The target is an HD domain-containing protein from Corynebacterium.

Target sequence: MNTWLATAERVARAAHADQVDKAQEPYIHHPERVARITAGITPSEEARAAAWLHDVLEDTVVTSADLRDVGIPETVIEVVELLTRGETEDIDSYIKRLRGHPLARAVKVADLVDNSSPVRLDALPAADHERLRAKYHRMWALLLDTAPAF

Starting minibinder sequence: MSEADLEFLDRLARFFKKRISEFAAKSSGKNPRKVDRELYESLKASLEIVEEIRKEREERREEQ

Structure prediction before any mutation:
Amino acid sequence: MNTWLATAERVARAAHADQVDKAQEPYIHHPERVARITAGITPSEEARAAAWLHDVLEDTVVTSADLRDVGIPETVIEVVELLTRGETEDIDSYIKRLRGHPLARAVKVADLVDNSSPVRLDALPAADHERLRAKYHRMWALLLDTAPAF
Amino acid sequence: MSEADLEFLDRLARFFKKRISEFAAKSSGKNPRKVDRELYESLKASLEIVEEIRKEREERREEQ
């Protein structure tokens, strides 16, 4: 059994404990679904751990140093850092740099699956539907382009 | 597009189809929970996008 994978789940649950999504559901359900989807894409336990943690650096006070201190491997931390968008980083640049890492790409595919929910998209104003569908199609196309890293 | 790239797209599509089928089988004759139905709809939407991208890329290869 891999103890740092269980630790990744516990950290994510604690870090997101007080957060809710736009539907007022516990935010932790998102990383949980992403981890489950990731397990279907790759056998990598590092990718599954990164899926649990993928929003922790972006959305909580937890830092890479905190992750290191509780025993999360550097290989997992690297993937979480790749998945964390910079404050001024545009989406195209963000996807292009992370897709060069096989584990980061697998987790991001799982993240897009969860975020592409028709229920959540249909809650938006109708005027935005076509624009958002085109945006997601572009993000998917960029992510699924297997061009070499960078 | 390399063979590894096409294989990745194929594996992903097969994963989505398998999960969609498993949900349909478990939900036969029952009203599924909201969270499970949302995942099912997300998988279907994502499969449609992946299949569109596969078809676009195959068409570009055949035109060359």
């Amino acid at each position: 059994m891999n103890t740092w994978l269980a630790t990744a789940e516990r950290v994510a649950r604690a870090a997101h404990a007080d957060q809710v999504d736009k539907a007022q559901e516990p935010y932790i359900h998102h990383p949980e679904r992403v981890a489950r989807i990731t397990a279907g894409i790759t056998p990598s336990e590092e990718a599954r751990a990164a899926a649990w943690l993928h929003d922790v650096l972006e959305d909580t006070v937890v830092t890479s140093a905190d992750l290191r201190d509780v025993g999360i491997p550097e290989t997992v931390i690297e993937v979480v850092e790749l998945l964390t968008r910079g404050e001024t980083e545009d989406i195209d640049s963000y996807i292009k740099r992370l897709r060069g890492h096989p584990l980061a790409r697998a987790v991001k595919v799982a993240d897009l699956v969860d975020n592409s929910s028709p229920v959540r998209l249909d809650a938006l104003p109708a005027a935005d539907h076509e624009r958002l569908r085109a945006k997601y199609h572009r993000m998917w196309a960029l992510l699924l382009d297997t061009a070499p890293a960078f | 597009m390399s063979e590894a790239d096409l294989e990745f797209l194929d594996r992903l599509a097969r994963f989505f189809k398998k999960r969609i089928s498993e949900f349909a089988a478990k939900s036969s004759g029952k009203n599924p929970r909201k969270v499970d139905r949302e995942l099912y709809e997300s998988l279907k939407a994502s499969l449609e996008i992946v299949e569109e991208i596969r078809k676009e890329r195959e068409e570009r290869r055949e035109e060359q």

All structures and binding effects described here are computed predictions, and none has been measured.

The first design, Phe15Tyr/Glu52His/Glu56Gln, leaves computed binding about where it was. Binder Tyr15 lies against target Gly40 and Ile41 just as the phenylalanine does, so the added hydroxyl appears to be tolerated. On the binder's second helix, His52 gives up the glutamate's faint contact with target His137, and position 56 has no lasting partner in either form. The starting sequence remains the parent, the best design so far and the one that receives the next edits.

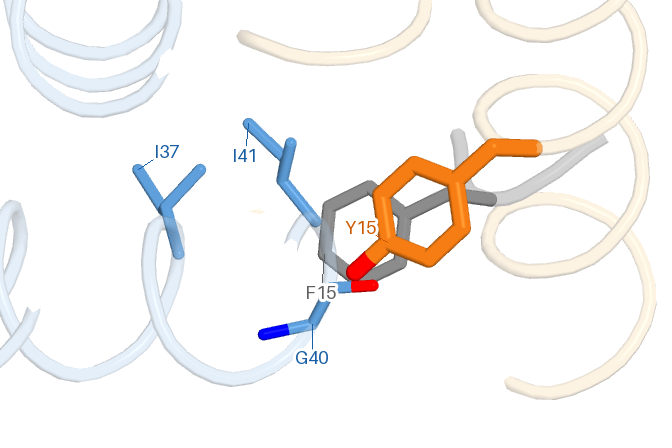
Phe15Tyr beside target Ile37, Gly40 and Ile41, with the old side chain in gray, the new one in orange and target residues in blue. Each close-up shows one of several predicted models, with close polar atoms joined by dashes; the text follows the consensus of the predictions, so the two can differ.

With Leu6Phe, computed binding is essentially unchanged. Position 6 is on the binder's first helix, and neither leucine nor phenylalanine stays in touch with the target from there. The larger hydrophobic side chain presumably has nothing to cover, and the edit is dropped.

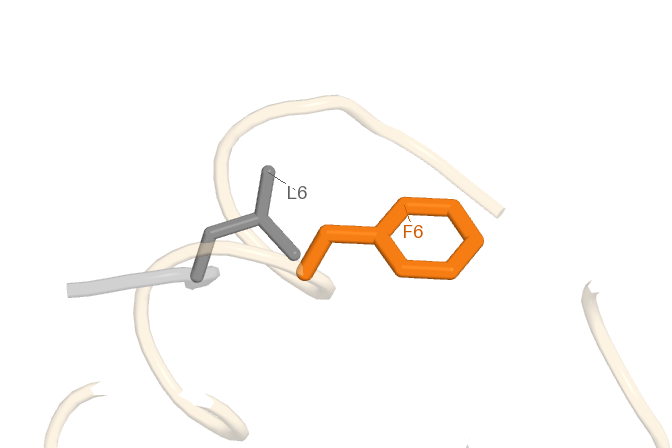
Leu6Phe, with no target residue near enough to be drawn.

Arg11His/Ser42Ala also has no clear effect on computed binding. Binder His11 grazes target Ile41, where the arginine has no stable contact. Ala42, on the second helix, rests against target Val113 and Ser117 as the serine does, which suggests that this packing does not need a hydroxyl. A salt bridge also appears between binder Glu38 and target Arg33, but the parent stays the same.

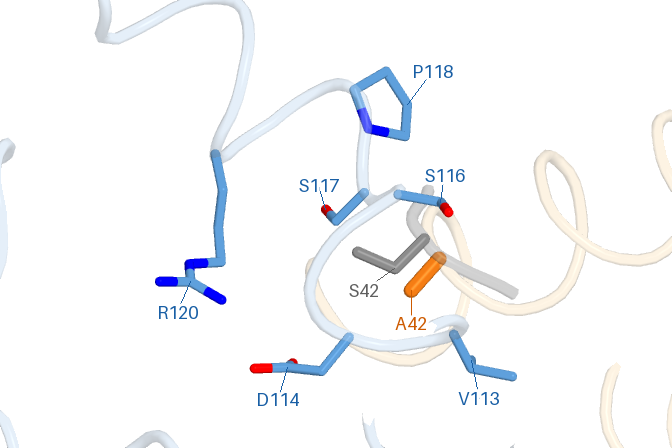
Ser42Ala with target Val113, Asp114, Ser117 and nearby residues.

Computed binding goes up with Leu43Phe. The binder's leucine, on the second helix, only just reaches target Val113, whereas the phenylalanine packs against both Val113 and Ile37. The larger ring probably fills room between these hydrophobic side chains that leucine leaves empty. This design becomes the parent.

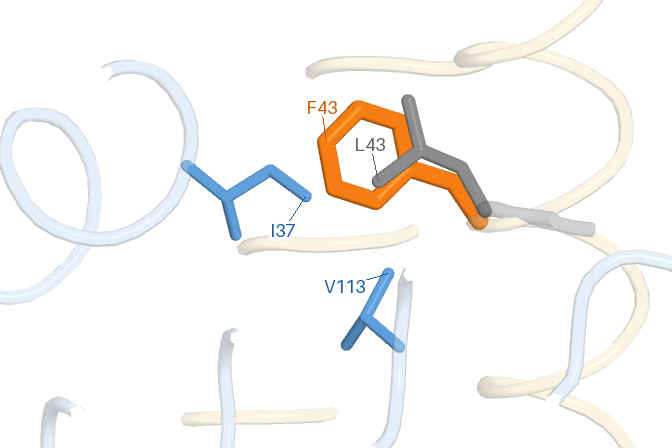
Leu43Phe with target Ile37 and Val113.

Leu39Val/Glu41Lys/Glu56Asn sends computed binding down, and the complex can no longer be modelled with confidence. In the parent, binder Leu39 leans on target Arg36 and Ile37, Glu41 lies against target Pro118, and Glu56 brushes target His137. Valine may be too short to preserve the packing at 39, and lysine reverses the charge at 41. Without a reliable structure or separate edits, the cause stays uncertain. The design is discarded.

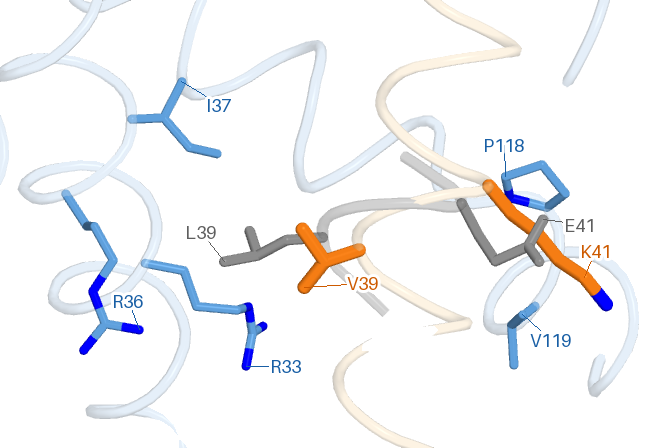
Leu39Val and Glu41Lys with target Arg33, Arg36, Ile37, Pro118 and Val119.

For Leu9Arg/Ser46Met, computed binding goes down sharply, again with no dependable model of the complex. The parent sets Leu9 of its first helix against target Leu144 and Ser46 of its second against target Trp140. Arginine would bring a charge into a hydrophobic contact, and methionine would need much more room than serine. Either could account for the loss, and neither edit is kept.

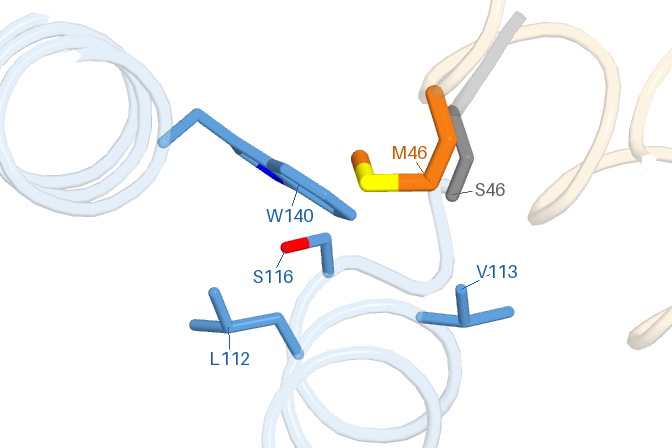
Ser46Met with target Leu112, Val113, Ser116 and Trp140.

Ser42Arg makes little difference to computed binding. The binder's serine packs against target Val113 and Ser117 and hydrogen-bonds to the latter. Arginine keeps the packing, extends it to target Arg33 and Asp114, and trades the hydrogen bond for a salt bridge with Asp114. Binder Glu56 also gains a hydrogen bond to target His137. However, the new positive charge sits close to that of Arg33, which may cancel the benefit. The parent retains Ser42.

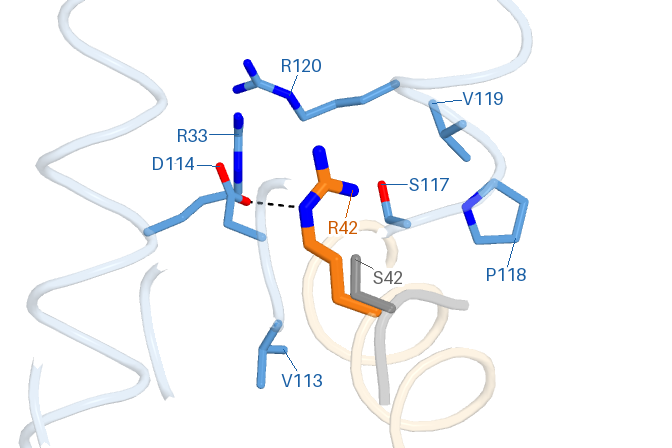
Ser42Arg among target Arg33, Val113, Asp114, Ser117 and Arg120.

With Val35Asp, computed binding goes up. The valine, on the binder's second helix, makes only slight contact with target Arg36, and the aspartate lies near target Glu32, which has the same charge. Elsewhere, binder Leu12 gains packing against target Leu144, while binder Lys26 comes near the similarly positive target Arg36. These contacts do not readily explain the gain. Asp35 is carried forward.

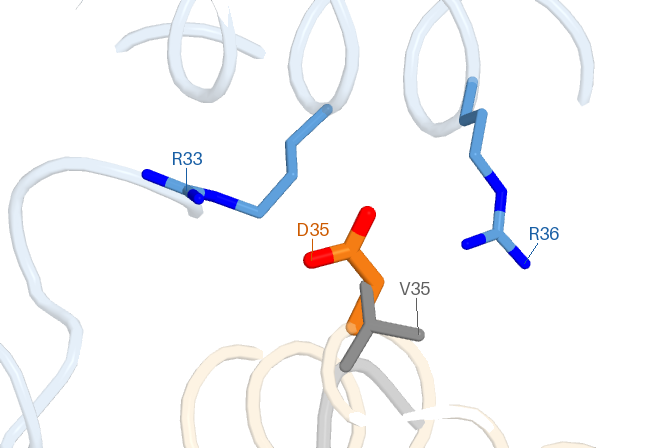
Val35Asp near target Arg33 and Arg36.

Glu41Met/Phe43Tyr takes computed binding up again. Binder Met41 keeps the glutamate's contact with target Pro118 but not the one with Val119, and Tyr43 holds the ring's place against target Ile37 and Val113. An uncharged, flexible side chain may suit the nonpolar proline surface better than a carboxylate does. Neither residue adds a contact, though, and their contributions cannot be separated. Both edits enter the parent.

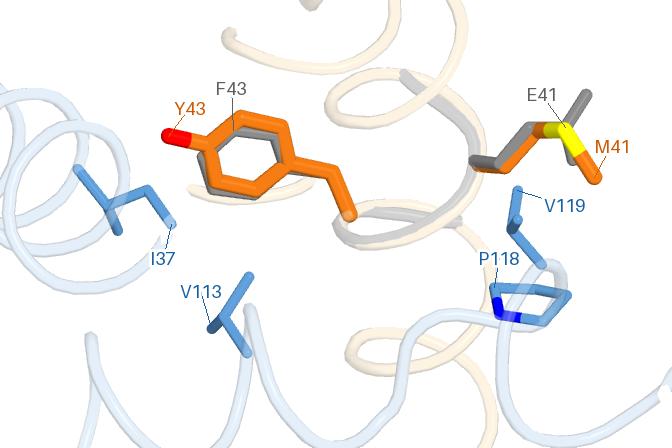
Phe43Tyr and Glu41Met with target Ile37, Val113, Pro118 and Val119.

Computed binding goes down for Phe8Leu/Lys26Tyr/Glu52Leu/Glu56Arg. On the binder's first helix, Phe8 spans target Arg105 and Leu144, but leucine reaches only Arg105. Tyr26 removes the positive charge near target Arg36 without finding a partner. Leu52 and Arg56 lose the glutamates' light contacts with target His137, and Arg56 just grazes target Asp145.

Other binder contacts shift as well. Asp5 moves away from target Asp145 and Thr146 and forms a salt bridge with Arg105, Leu12 gains target Ile41 and Val109, and Phe16 loses target Trp140. Reduced aromatic packing is a plausible cause, although no single edit can be blamed. The parent is retained.

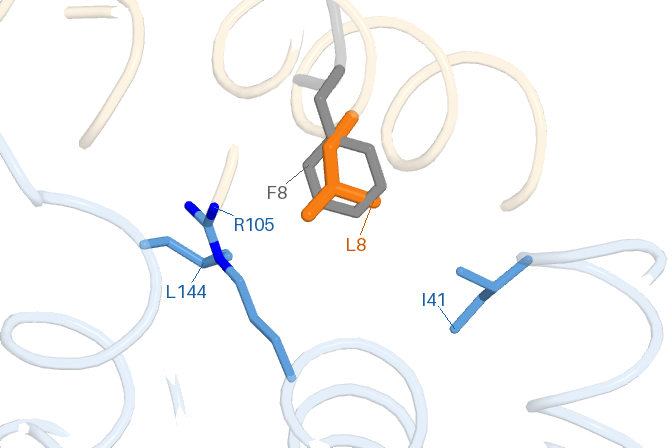
Phe8Leu with target Ile41, Arg105 and Leu144, the old binder superimposed on the new pose.

Ser42Ala/Ser46Ala/Glu62Ala holds computed binding roughly level. Binder Ala42 stays against target Val113, and Ala46 adds Val113 to the serine's contact with target Trp140. Position 62, near the binder's C-terminus, remains out of contact. Binder Phe8 picks up target Phe150 and binder Leu39 picks up target Arg33, while binder Asp5 loses a hydrogen bond to target Thr146. Both serine sites appear to accept alanine, but the edits are not adopted.

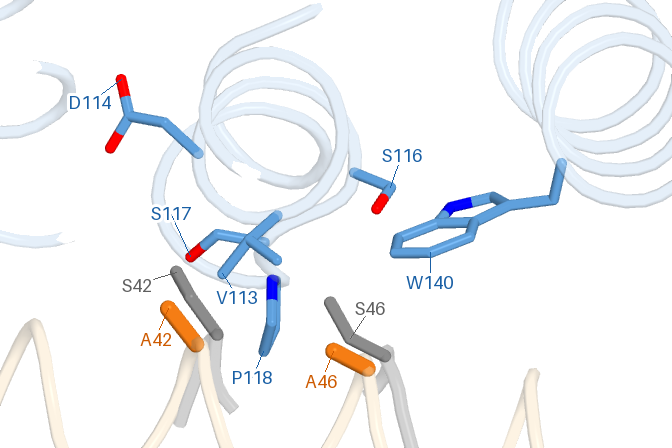
Ser42Ala and Ser46Ala with target Val113, Ser117, Trp140 and their neighbours.

Under Leu9Val/Glu38Asp/Ser46Ala, computed binding goes up. Binder Val9 maintains the contact with target Leu144, and Ala46 again touches both target Val113 and Trp140. Asp38, on the second helix, keeps the glutamate's packing against target Val119 and adds a salt bridge with Arg120, despite lying near the negative Asp114. Elsewhere, binder Asp5 hydrogen-bonds to the backbone of target Ala147, binder Ser42 hydrogen-bonds to target Ser117, and binder Leu12 packs against target Val109.

The shorter acid may be better placed to pair with Arg120, but the gain belongs to the edits as a group. All three pass into the parent.

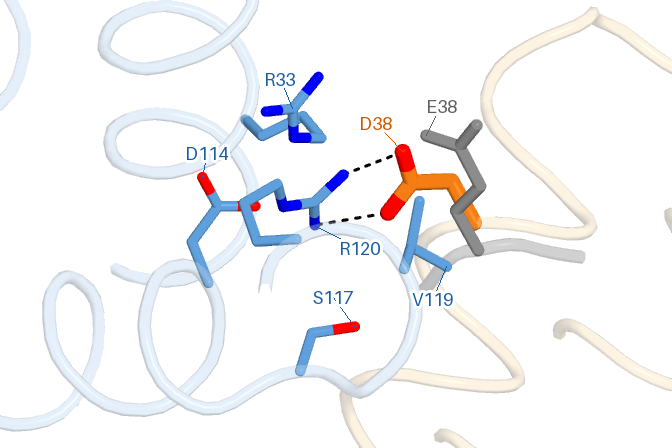
Glu38Asp with target Arg33, Asp114, Val119 and Arg120.

Val9Leu/Asp36Val/Glu52Gly/Glu56Lys drives computed binding far down. The binder's restored Leu9 still meets target Leu144, and binder Val36 loses only a marginal contact with target Arg36. Target His137 loses both the packing of binder Glu52 and the hydrogen bond from binder Glu56. In addition, binder Phe8 leaves target Leu144, binder Phe16 leaves target Trp140, and binder Asp5 releases the backbone of target Ala147.

Glycine tends to destabilize a helix, so Gly52 may loosen the second helix, while the loss of acidic residues makes the binder more positive. These explanations cannot be told apart here, and the design is set aside.

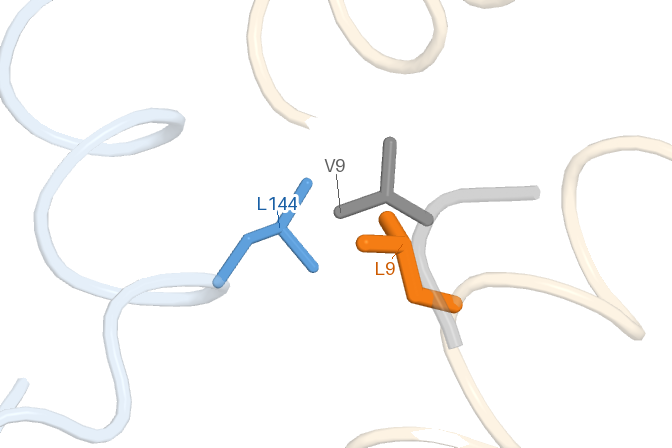
Val9Leu beside target Leu144.

Phe15Tyr, this time alone, has no appreciable effect on computed binding. Either ring covers target Gly40 and Ile41, and the hydroxyl finds no new partner. Binder Asp5 loses its hydrogen bond to the backbone of target Ala147 at no evident cost. Phe15 stays in the parent.

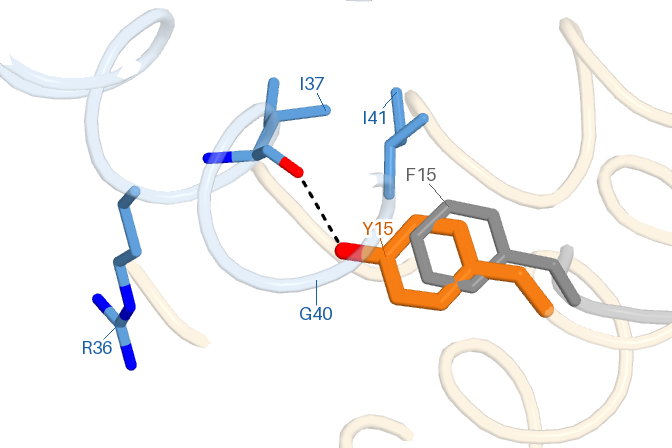
Phe15Tyr with target Arg36, Ile37, Gly40 and Ile41.

After Asp5Val/Ala46Phe, computed binding goes down steeply and the binder's placement becomes uncertain. In the parent, Asp5 lies against the target loop at Asp145 and Thr146 and hydrogen-bonds to the backbone of Thr146 and Ala147, which a valine side chain cannot do. Binder Ala46 sits against target Val113 and Trp140, where a phenyl ring may not fit. The earlier loss with Met46 is consistent with crowding, although both designs carry a second edit. The parent is unchanged.

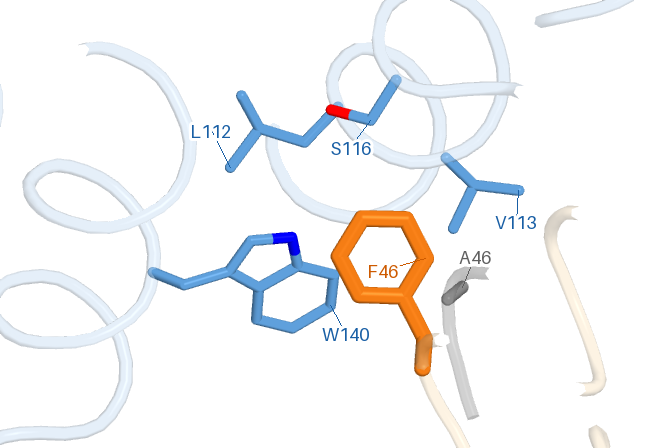
Ala46Phe with target Leu112, Val113, Ser116 and Trp140.

Leu39Tyr moves computed binding up. The binder's tyrosine keeps the leucine's contacts with target Arg36 and Ile37 and extends to Arg33. An aromatic ring can lie along arginine side chains while also covering an isoleucine, which probably suits this partly charged, partly hydrophobic surface. The gain comes even though binder Asp5 loses its hydrogen bond to the backbone of target Ala147. This design is the new parent.

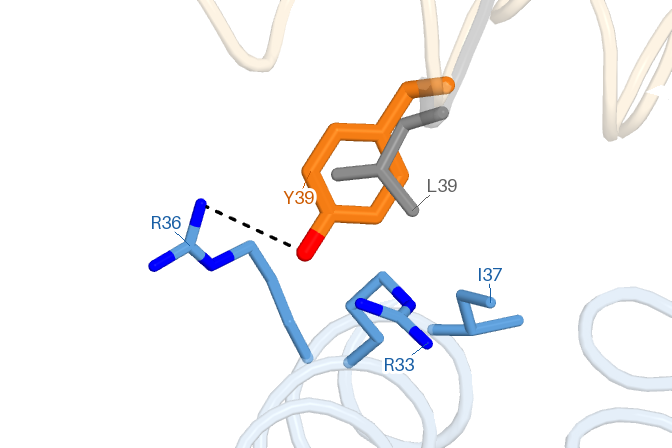
Leu39Tyr with target Arg33, Arg36 and Ile37.

Computed binding stays about the same with Asp5Glu. The binder's glutamate still lies against target Asp145 and Thr146, with its charge near that of Asp145. It lacks the aspartate's salt bridge to target Arg105 and its hydrogen bonds to Thr146, and binder Phe8 loses target Val109. Those polar bonds therefore seem less important than they look in the model. Asp5 is retained.

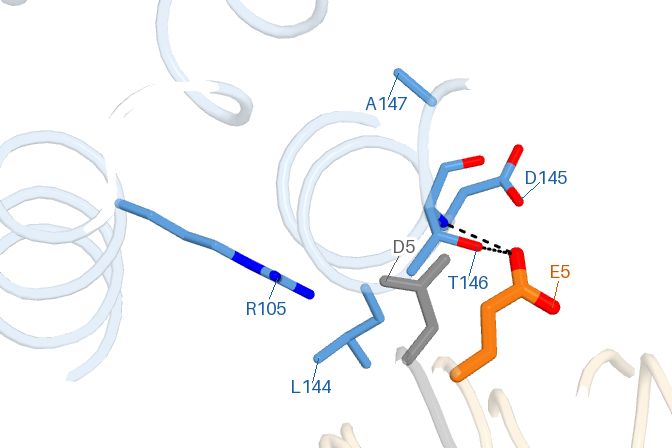
Asp5Glu with target Arg105, Leu144, Asp145, Thr146 and Ala147.

Phe15Arg likewise leaves computed binding near the parent's level. The binder's arginine gives up target Gly40 but still packs against target Ile41 and hydrogen-bonds to its backbone, and binder Leu12 and Phe16 also settle against Ile41. Binder Tyr43 loses target Val113, while binder Arg57 exchanges a hydrogen bond to the backbone of target Leu144 for a salt bridge with Asp145. The changes may offset one another, and position 15 apparently need not be aromatic. The edit is not carried forward.

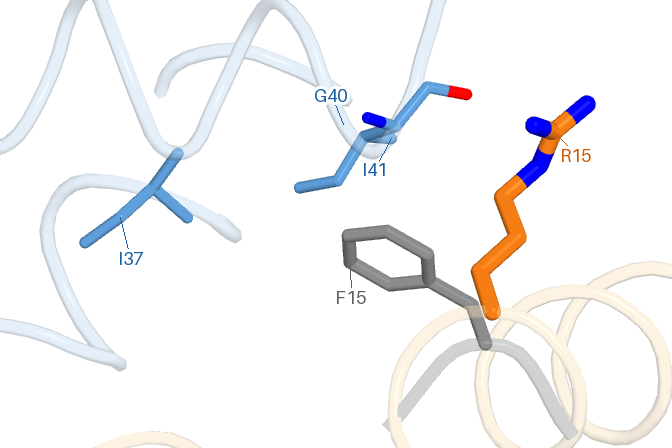
Phe15Arg with target Ile37, Gly40 and Ile41.

With Arg11His/Ala13Ile/Ala45Glu/Arg54Lys, computed binding goes up. Binder His11 hydrogen-bonds to the backbone of target Ile41, where the arginine has no lasting contact. Binder Glu45 rests on target Pro118 as the alanine does, and binder positions 13 and 54 stay off the interface. Among the unedited binder residues, Met1 gains target Leu144 and Asp145, and Leu12 gains target Ile41. In exchange, Phe16 loses target Trp140, Ile53 loses target Leu144, and Arg57 loses its hydrogen bond to the backbone of target Ala141.

The His11 hydrogen bond may help, but the same edit brought no gain when paired with Ser42Ala on the starting sequence, so the cause is unresolved. All four edits are kept.

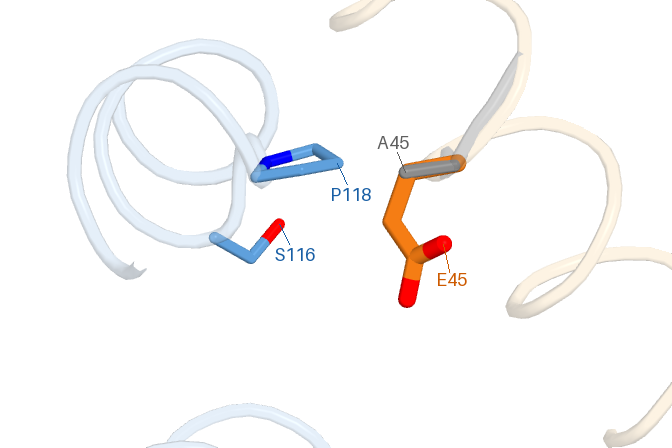
Ala45Glu beside target Ser116 and Pro118.

This last design is the best overall. Its computed binding is far above that of the starting minibinder, and its interface is predicted with confidence. Relative to the start, it carries Leu9Val/Arg11His/Ala13Ile/Val35Asp/Glu38Asp/Leu39Tyr/Glu41Met/Leu43Tyr/Ala45Glu/Ser46Ala/Arg54Lys.

Final sequence: MSEADLEFVDHLIRFFKKRISEFAAKSSGKNPRKDDRDYYMSYKEALEIVEEIKKEREERREEQ

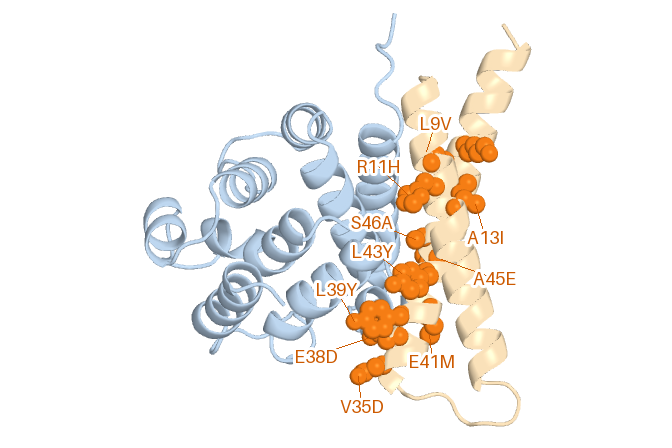
The final complex, with the target in pale blue, the binder in pale orange and side chains that differ from the start as orange spheres.

The predictions favor a binder that covers the target's hydrophobic surface at Ile37, Ile41, Val109, Val113, Trp140 and Leu144. Binder Phe8, Val9, Leu12 and Phe16 supply this packing from the first helix, and Ile49, Val50 and Ile53 gather around target Trp140 from the second. The clearest packing gains come from aromatic rings at binder position 43, against target Ile37 and Val113, and at binder position 39, along target Arg33, Arg36 and Ile37. Binder position 46 appears to need a small residue such as alanine or serine, whereas 15 and 42 tolerate quite different side chains.

Around this core, the predictions favor aspartate at binder position 35, for unclear reasons, and accept either acid at 5. Binder Asp38 paired with target Arg120, Met41 near target Pro118 and Val119, and His11 bonded to the backbone of target Ile41 all belong to improved designs, though none is tested alone.

The changes to avoid are inferred from combined edits and are correspondingly less certain. They are bulk at binder position 46, a charge at 9, smaller side chains at 8 or 39, lysine at 41, valine at 5, and glycine in the second helix together with loss of the binder's contacts to target His137.